Interviewer: The target is the transcriptional regulator BlaI from Actinomycetes: MKRLGDLEAEVMNVLWQCDRPQSVHDLRERMADRNPAYTTILTVVTHLHEKGWVERTKQSRAYLYSPVQSRAEATSQALREILDTSTDSAAVLMHFAKTVTDDELDALRGNLPDANR

The starting nanobody, numbered sequentially, is: QVQLQESGGGLVQAGGSLRLSCAASGRSLSTFTVGWFRQAPGKEREFVAAISWSDDSTKYVDSVKGRFTISRDNSKNTVYLEMNSLKPEDTAVYYCGATYMRRIPSRLEAVMRYWGQGTQVTVSS

The two are predicted to dock like this:
Amino acid sequence: MKRLGDLEAEVMNVLWQCDRPQSVHDLRERMADRNPAYTTILTVVTHLHEKGWVERTKQSRAYLYSPVQSRAEATSQALREILDTSTDSAAVLMHFAKTVTDDELDALRGNLPDANR
Amino acid sequence: QVQLQESGGGLVQAGGSLRLSCAASGRSLSTFTVGWFRQAPGKEREFVAAISWSDDSTKYVDSVKGRFTISRDNSKNTVYLEMNSLKPEDTAVYYCGATYMRRIPSRLEAVMRYWGQGTQVTVSS
């Protein structure tokens, strides 16, 4: 499982709340309570890009950043990776299934792949 | 716990064609994004082509566009790279890699979880 540092995770959470790509300036404005330096945020988004968490496009004089995956997609990937590192993923799933709500079960039942596939 | 094995490499004359295979065991490739990479001697490994598992969209490095085609055959648990109009600069060890990501980021190599051992492609002039 790829791990993010605390500030990297916060920047991703901000990006996932946005409906369009964001510049470093935009991110600083959305994180004003922390008052992060421009170069601090630039370093973070550069690392996120190198790690494959964000894409960037140049617009005018600045890069704009957006998530490669939705929050749900990234979370699903992390869960799959946890299962794959377990020595008994069936047992893990059995224990998790005991916590599943009726609504979650209905959603899963409607989306489970065919057993033959 | 996916094992990847490349095959189909070899020696070919310039202008020729080869088809590489990336066969998987352990788990189905139908839920993996698969990429092909190549490494020439003394150089860093570079991206060649990828196919997304979510919608089968593809991406290619500019130098191979129009010449290489990536495809997926889930019934054989295999991803292919068809290489046409081969040039000497295509000479390299070709690796396939697989990632859980649904999409193809620009830094695809950074997100690969499983790698094959590679297959040699040599294009003579």
């Amino acid at each position: 499982m790829k791990r993010l540092g605390d500030l990297e995770a916060e920047v991703m959470n901000v990006l996932w709340q946005c409906d369009r790509p964001q510049s470093v300036h935009d991110l600083r404005e959305r994180m004003a309570d922390r008052n992060p330096a421009y170069t601090t945020i630039l370093t973070v988004v550069t690392h996120l890009h190198e790690k494959g968490w964000v894409e960037r496009t140049k617009q005018s004089r600045a890069y704009l950043y957006s998530p490669v995956q939705s929050r749900a997609e990234a979370t699903s990937q992390a869960l799959r990776e946890i299962l794959d590192t377990s020595t008994d993923s069936a047992a893990v799933l059995m224990h998790f299934a005991k916590t599943v709500t009726d609504d979650e079960l209905d959603a899963l039942r409607g989306n489970l792949p065919d057993a033959n596939r | 716990q996916v094992q990847l094995q490349e095959s189909g490499g070899g020696l070919v004359q310039a202008g020729g064609s080869l088809r590489l295979s990336c066969a998987a065991s352990g788990r189905s490739l139908s839920t993996f994004t698969v990429g092909w990479f190549r490494q020439a001697p003394g150089k860093e490994r570079e991206f060649v082509a990828a196919i997304s598992w979510s919608d089968d969209s593809t991406k290619y490095v500019d130098s191979v566009k129009g010449r290489f085609t990536i495809s997926r055959d889930n019934s054989k648990n295999t991803v292919y790279l068809e290489m046409n109009s081969l040039k000497p600069e295509d000479t390299a060890v070709y690796y396939c890699g697989a990632t859980y990501m649904r999409r193809i980021p620009s830094r695809l190599e950074a997100v690969m979880r499983y790698w094959g051992q590679g297959t040699q492609v040599t294009v003579s002039s």

Designer: All structures and outcomes here are computed predictions, not measurements.

Interviewer: What does Arg103Ser + Ile104His + Pro105Lys + Arg107Glu do in the binder's CDR3?

Designer: It scores far below the parent, our best design so far, and has no reliable pose. In the parent, Arg103 forms a salt bridge with target Glu73, Pro105 rests on target Val68, and Arg107 lies against target His49 and Glu50. Any of these edits could be responsible.

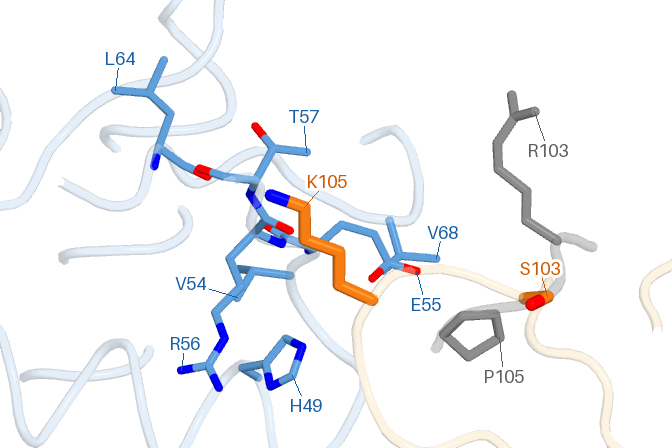
Arg103Ser and Pro105Lys on the parent's pose near target Glu55 and Val68, with old side chains gray, new ones orange and target residues blue. Throughout, dashed lines are the polar contacts of just the one model drawn; the text follows the consensus of the predictions, so the two can differ.

Interviewer: And Phe32Leu + Arg103Gly + Arg107Asn + Arg113Lys?

Designer: It is a much poorer predicted binder, with uncertain placement. Phe32, in CDR1, has no stable contact to lose, but the edits replace Arg103 and alter Arg113, which pairs with target Glu81.

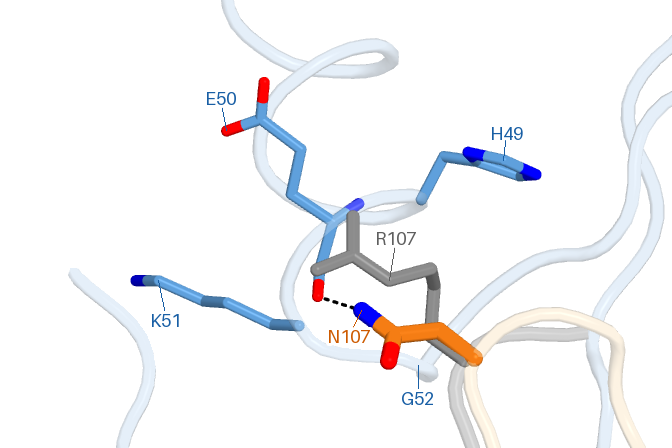
Arg107Asn near target His49, Glu50 and Lys51.

Interviewer: What about Pro105Gly + Arg113Gly?

Designer: The modelled interface deteriorates sharply, leaving no dependable pose. Glycine offers neither the proline's packing on target Val68 nor the arginine's salt bridge, and it may loosen the loop.

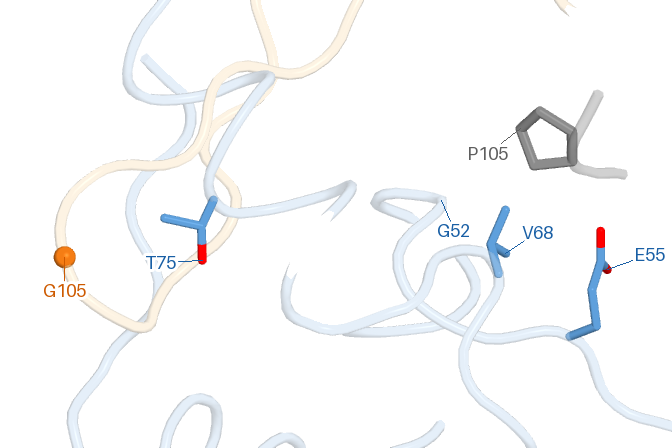
Pro105Gly on the parent's pose near target Gly52 and Val68.

Interviewer: How does Pro105Ile + Arg113Asn compare?

Designer: It is predicted to be neutral, so the parent stays. Ile105 lies against target Gly52 instead of Val68, and Asn113 keeps a hydrogen bond to target Glu81. Binder Arg107 gains a bond to the target's Glu50 backbone, while Arg103 loses its packing on target Val68. Apparently neither proline at 105 nor a charge at 113 is essential.

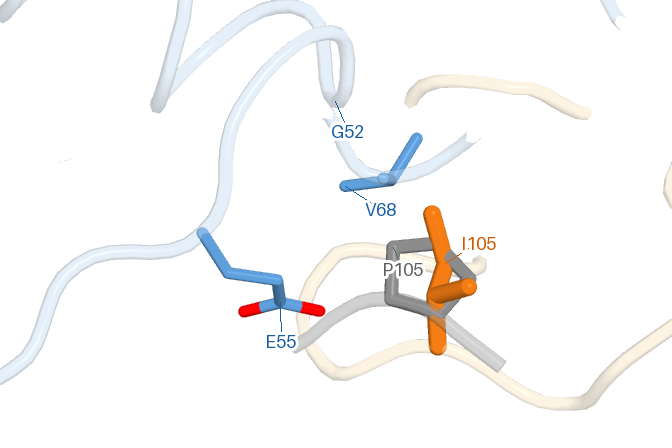
Pro105Ile near target Gly52, Glu55 and Val68.

Interviewer: And Arg103Ser alone?

Designer: It ranks far worse, with no trustworthy pose. Arg103 packs against target Val68, hydrogen-bonds to its backbone and pairs with target Glu73. Serine is short and uncharged, so it probably cannot span these partners.

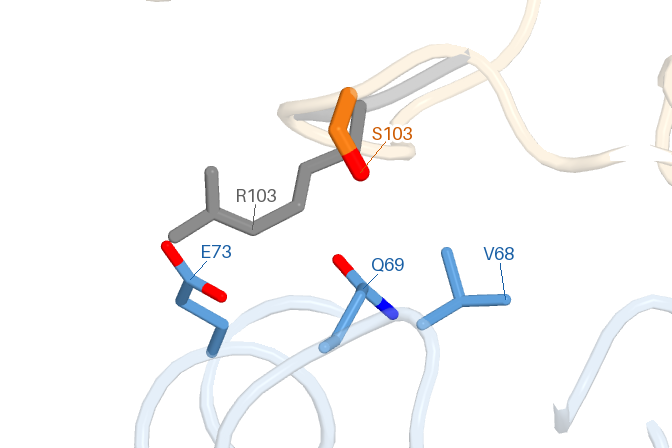
Arg103Ser on the parent's pose near target Val68, Gln69 and Glu73.

Interviewer: What of Arg103Phe + Pro105Trp + Arg107Lys + Ala110Arg?

Designer: It scores far below the parent and finds no convincing placement. Phenylalanine cannot replace Arg103's salt bridge, and tryptophan may crowd the proline's site. Ala110 touches target Lys51, where arginine could meet repulsion.

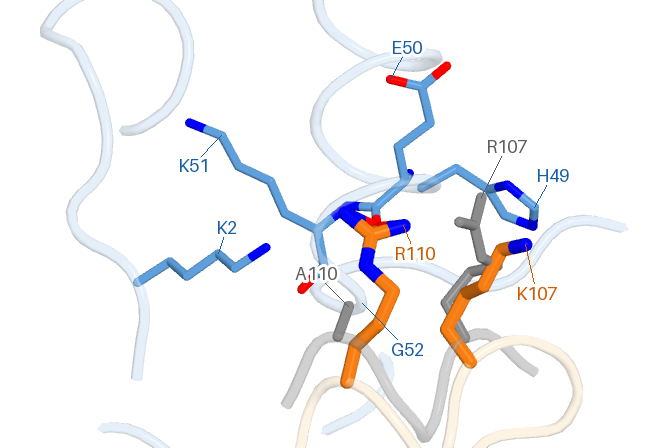
Ala110Arg and Arg107Lys near target His49, Glu50 and Lys51.

Interviewer: And Arg103Ser + Ile104Val + Ser106Lys + Arg107Glu?

Designer: The set is predicted to be strongly deleterious, with no settled pose. It removes the Ser106 hydroxyl that bonds to target His49 and Glu55, though Arg103Ser alone could account for the drop.

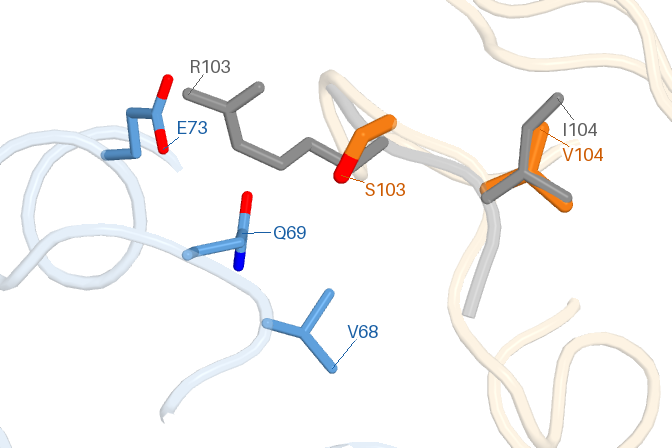
Arg103Ser and Ile104Val on the parent's pose near target Val68 and Glu73.

Interviewer: What does Pro105Asn do?

Designer: It ranks much worse, and the pose becomes unreliable. A polar amide replaces the ring resting on target Val68. Since isoleucine is tolerated alongside Arg113Asn, I infer that this site prefers a modest hydrophobic side chain.

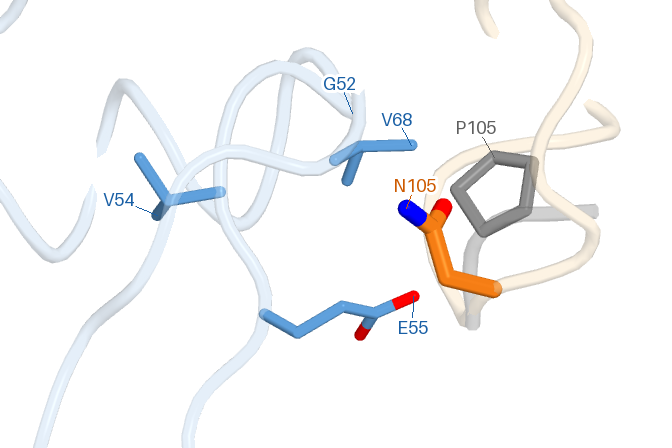
Pro105Asn on the parent's pose near target Gly52 and Val68.

Interviewer: And Ser106Arg?

Designer: The modelled interface deteriorates greatly, with no clear placement. Ser106 bonds to target Glu55 through both backbone and side chain, and also to target His49. Arginine's charge might suit the glutamate, but its bulk probably disrupts that close fit.

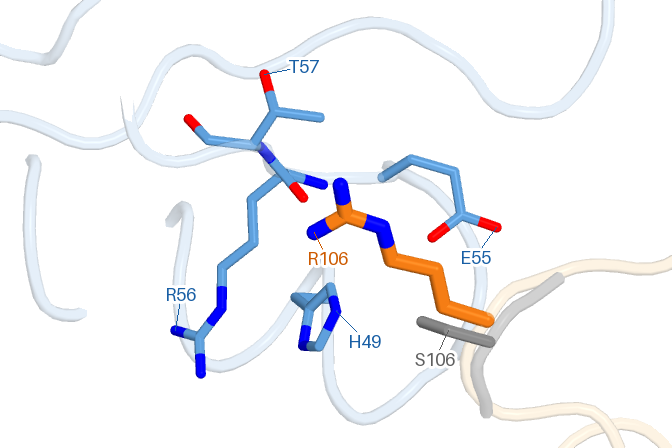
Ser106Arg on the parent's pose near target His49, Glu55 and Arg56.

Interviewer: How about Tyr100Lys + Arg103Lys?

Designer: This mutant is a far poorer predicted binder, without a credible pose. Tyr100 lies along target Gln77, Arg80, Glu81 and Asp84, hydrogen-bonding to the last. Lysine at 103 keeps the charge but lacks arginine's broad bonding group. Either edit could be the cause.

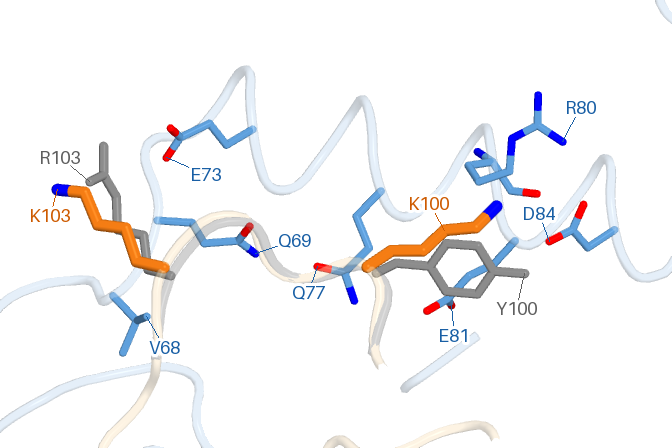
Tyr100Lys and Arg103Lys on the parent's pose near target Glu73, Glu81 and Asp84.

Interviewer: What happens with Arg27Met + Tyr100Arg + Arg102Tyr + Arg113Gly?

Designer: It scores far above the parent and takes its place. Arg100 keeps the tyrosine's packing on target Gln77, Arg80 and Glu81, and forms a salt bridge with target Asp84, despite Arg80's like charge. Where Arg102 only touched target Glu73, Tyr102 also packs on target Gln69 and Ser76, bonding to Ser76 and, through its backbone, to Gln69. Binder Met101 and Arg103 gain packing too.

Met27 and Gly113 make no lasting contact, giving up salt bridges to target Asp84 and Glu81, though Met27 also removes a positive charge near target Arg80. Broader CDR3 contact may explain the gain, but no edit is isolated.

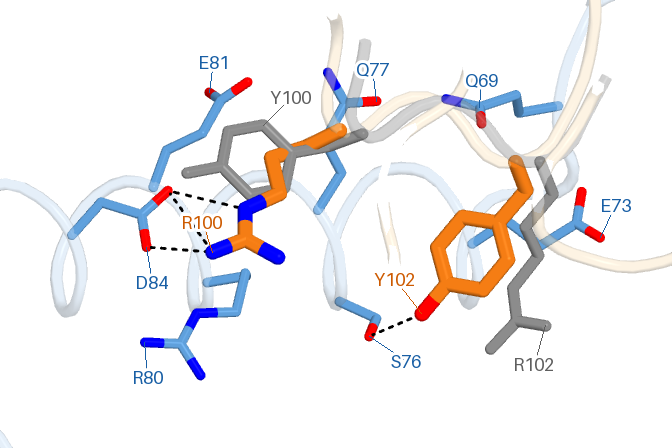
Tyr100Arg and Arg102Tyr near target Gln69, Glu73, Ser76, Arg80 and Asp84.

Interviewer: On that parent, what about Phe32Leu + Ile104Asp + Pro105Gly + Val111Phe?

Designer: It ranks far worse, with its placement in doubt. Ile104 only grazes target Glu55, which might repel aspartate. Gly105 again removes the proline ring, and Phe111 may be too large beside target Gly52.

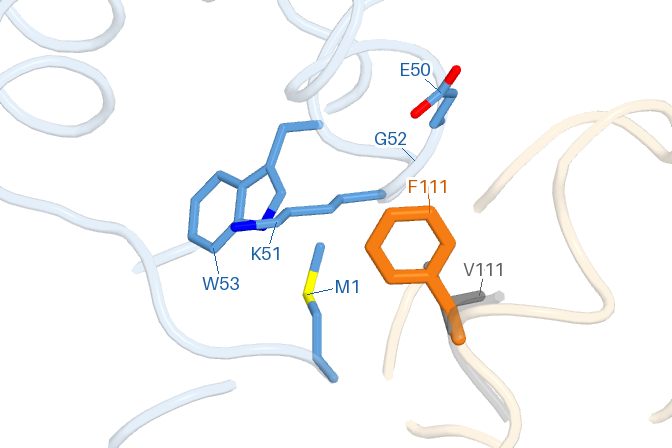
Val111Phe on the parent's pose near target Lys51, Gly52 and Trp53.

Interviewer: And Arg107His?

Designer: It is predicted to be beneficial and is carried forward. Histidine keeps the arginine's packing on target His49 and Glu50 and adds a hydrogen bond to His49. The compact, polar ring may fit this helix better.

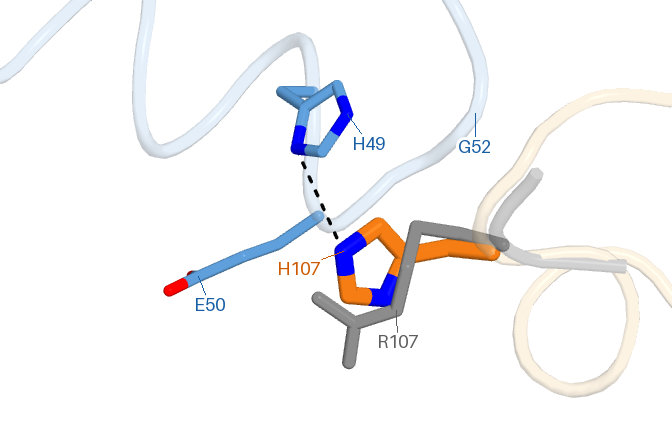
Arg107His near target His49, Glu50 and Gly52.

Interviewer: What about Arg100Tyr + Tyr102Pro + Arg103Asn + Pro105Ser?

Designer: It scores far below the parent, and no firm pose emerges. The side chains that pair with target Asp84 and Glu73 are both gone. Proline at 102 also lacks tyrosine's hydroxyl and backbone NH, so it is unlikely to keep the bonds to target Ser76 and Gln69.

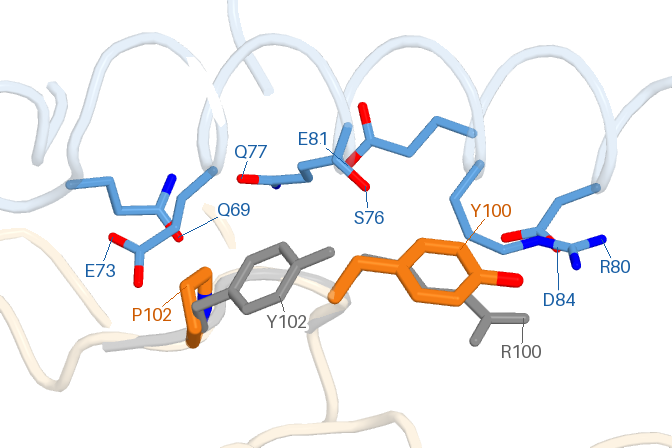
Arg100Tyr and Tyr102Pro on the parent's pose near target Gln69, Ser76 and Asp84.

Interviewer: And Thr99Asn + Val111Thr?

Designer: The modelled interface improves, making this the parent. Thr99 only brushed target Gln77, and Asn99 has no steady partner. Val111 skimmed target Lys51 and Gly52, whereas Thr111 packs against target Lys2. Binder Arg103 gains a backbone bond to target Gln69, while Met101 and Tyr102 lose packing on target Val68 and Gln69, respectively. These mixed changes don't clearly explain the gain.

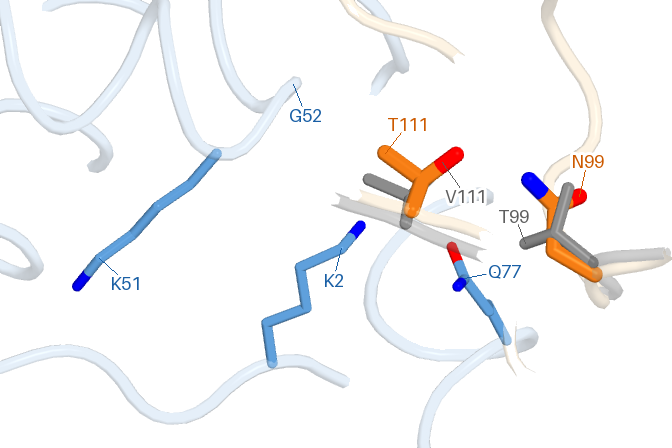
Val111Thr and Thr99Asn near target Lys2, Lys51, Gly52 and Gln77.

Interviewer: What does Tyr102Pro + Arg103Gly + Pro105Ser + His107Asn do?

Designer: It is a much poorer predicted binder with no reliable pose, so the parent stays. It strips away the side chains covering target Val68, Glu73 and Ser76, along with the ring against target His49 and Glu50.

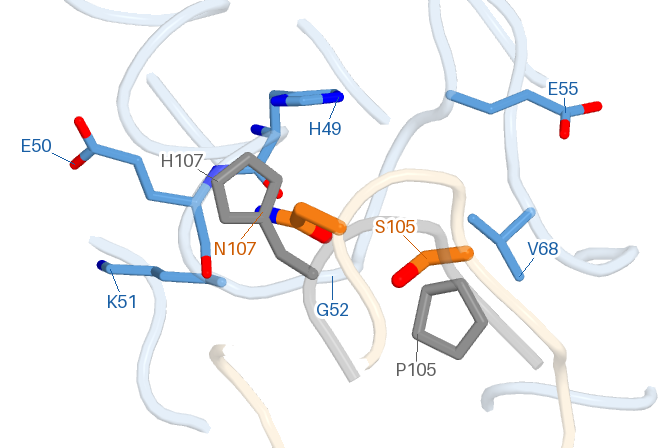
His107Asn and Pro105Ser near target His49, Glu50, Gly52 and Val68.

Interviewer: Which design comes out best?

Designer: The one carrying Arg27Met + Thr99Asn + Tyr100Arg + Arg102Tyr + Arg107His + Val111Thr + Arg113Gly. It ranks far better than the start, with a confidently predicted interface.

Its sequence is: QVQLQESGGGLVQAGGSLRLSCAASGMSLSTFTVGWFRQAPGKEREFVAAISWSDDSTKYVDSVKGRFTISRDNSKNTVYLEMNSLKPEDTAVYYCGANRMYRIPSHLEATMGYWGQGTQVTVSS

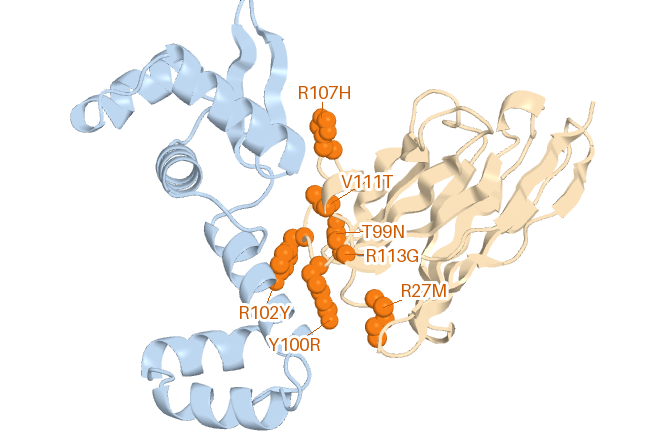
The final complex, with the target pale blue, the binder pale orange and side chains that differ from the start as orange spheres.

Interviewer: So what does this target want from a binder?

Designer: The predictions favor an interface carried by CDR3. Single edits support keeping Arg103, long and positive, for target Val68 and Glu73; Ser106, small and hydrogen-bonding, for target Glu55; and a modest hydrophobic residue such as Pro105 by target Gly52 and Val68. They also favor histidine at 107 against target His49 and Glu50, although its hydrogen bond does not persist in the final model.

Combined edits favor Arg100 reaching target Asp84, aromatic Tyr102 along target Glu73, Ser76 and Gln77, and small, polar Thr111 by target Lys2. Binder Met101 adds packing on target Gln69 and Gln77, while the salt bridges from 27 and 113 appear dispensable. Avoid shortening 103, putting a polar residue at 105 or adding bulk at 106.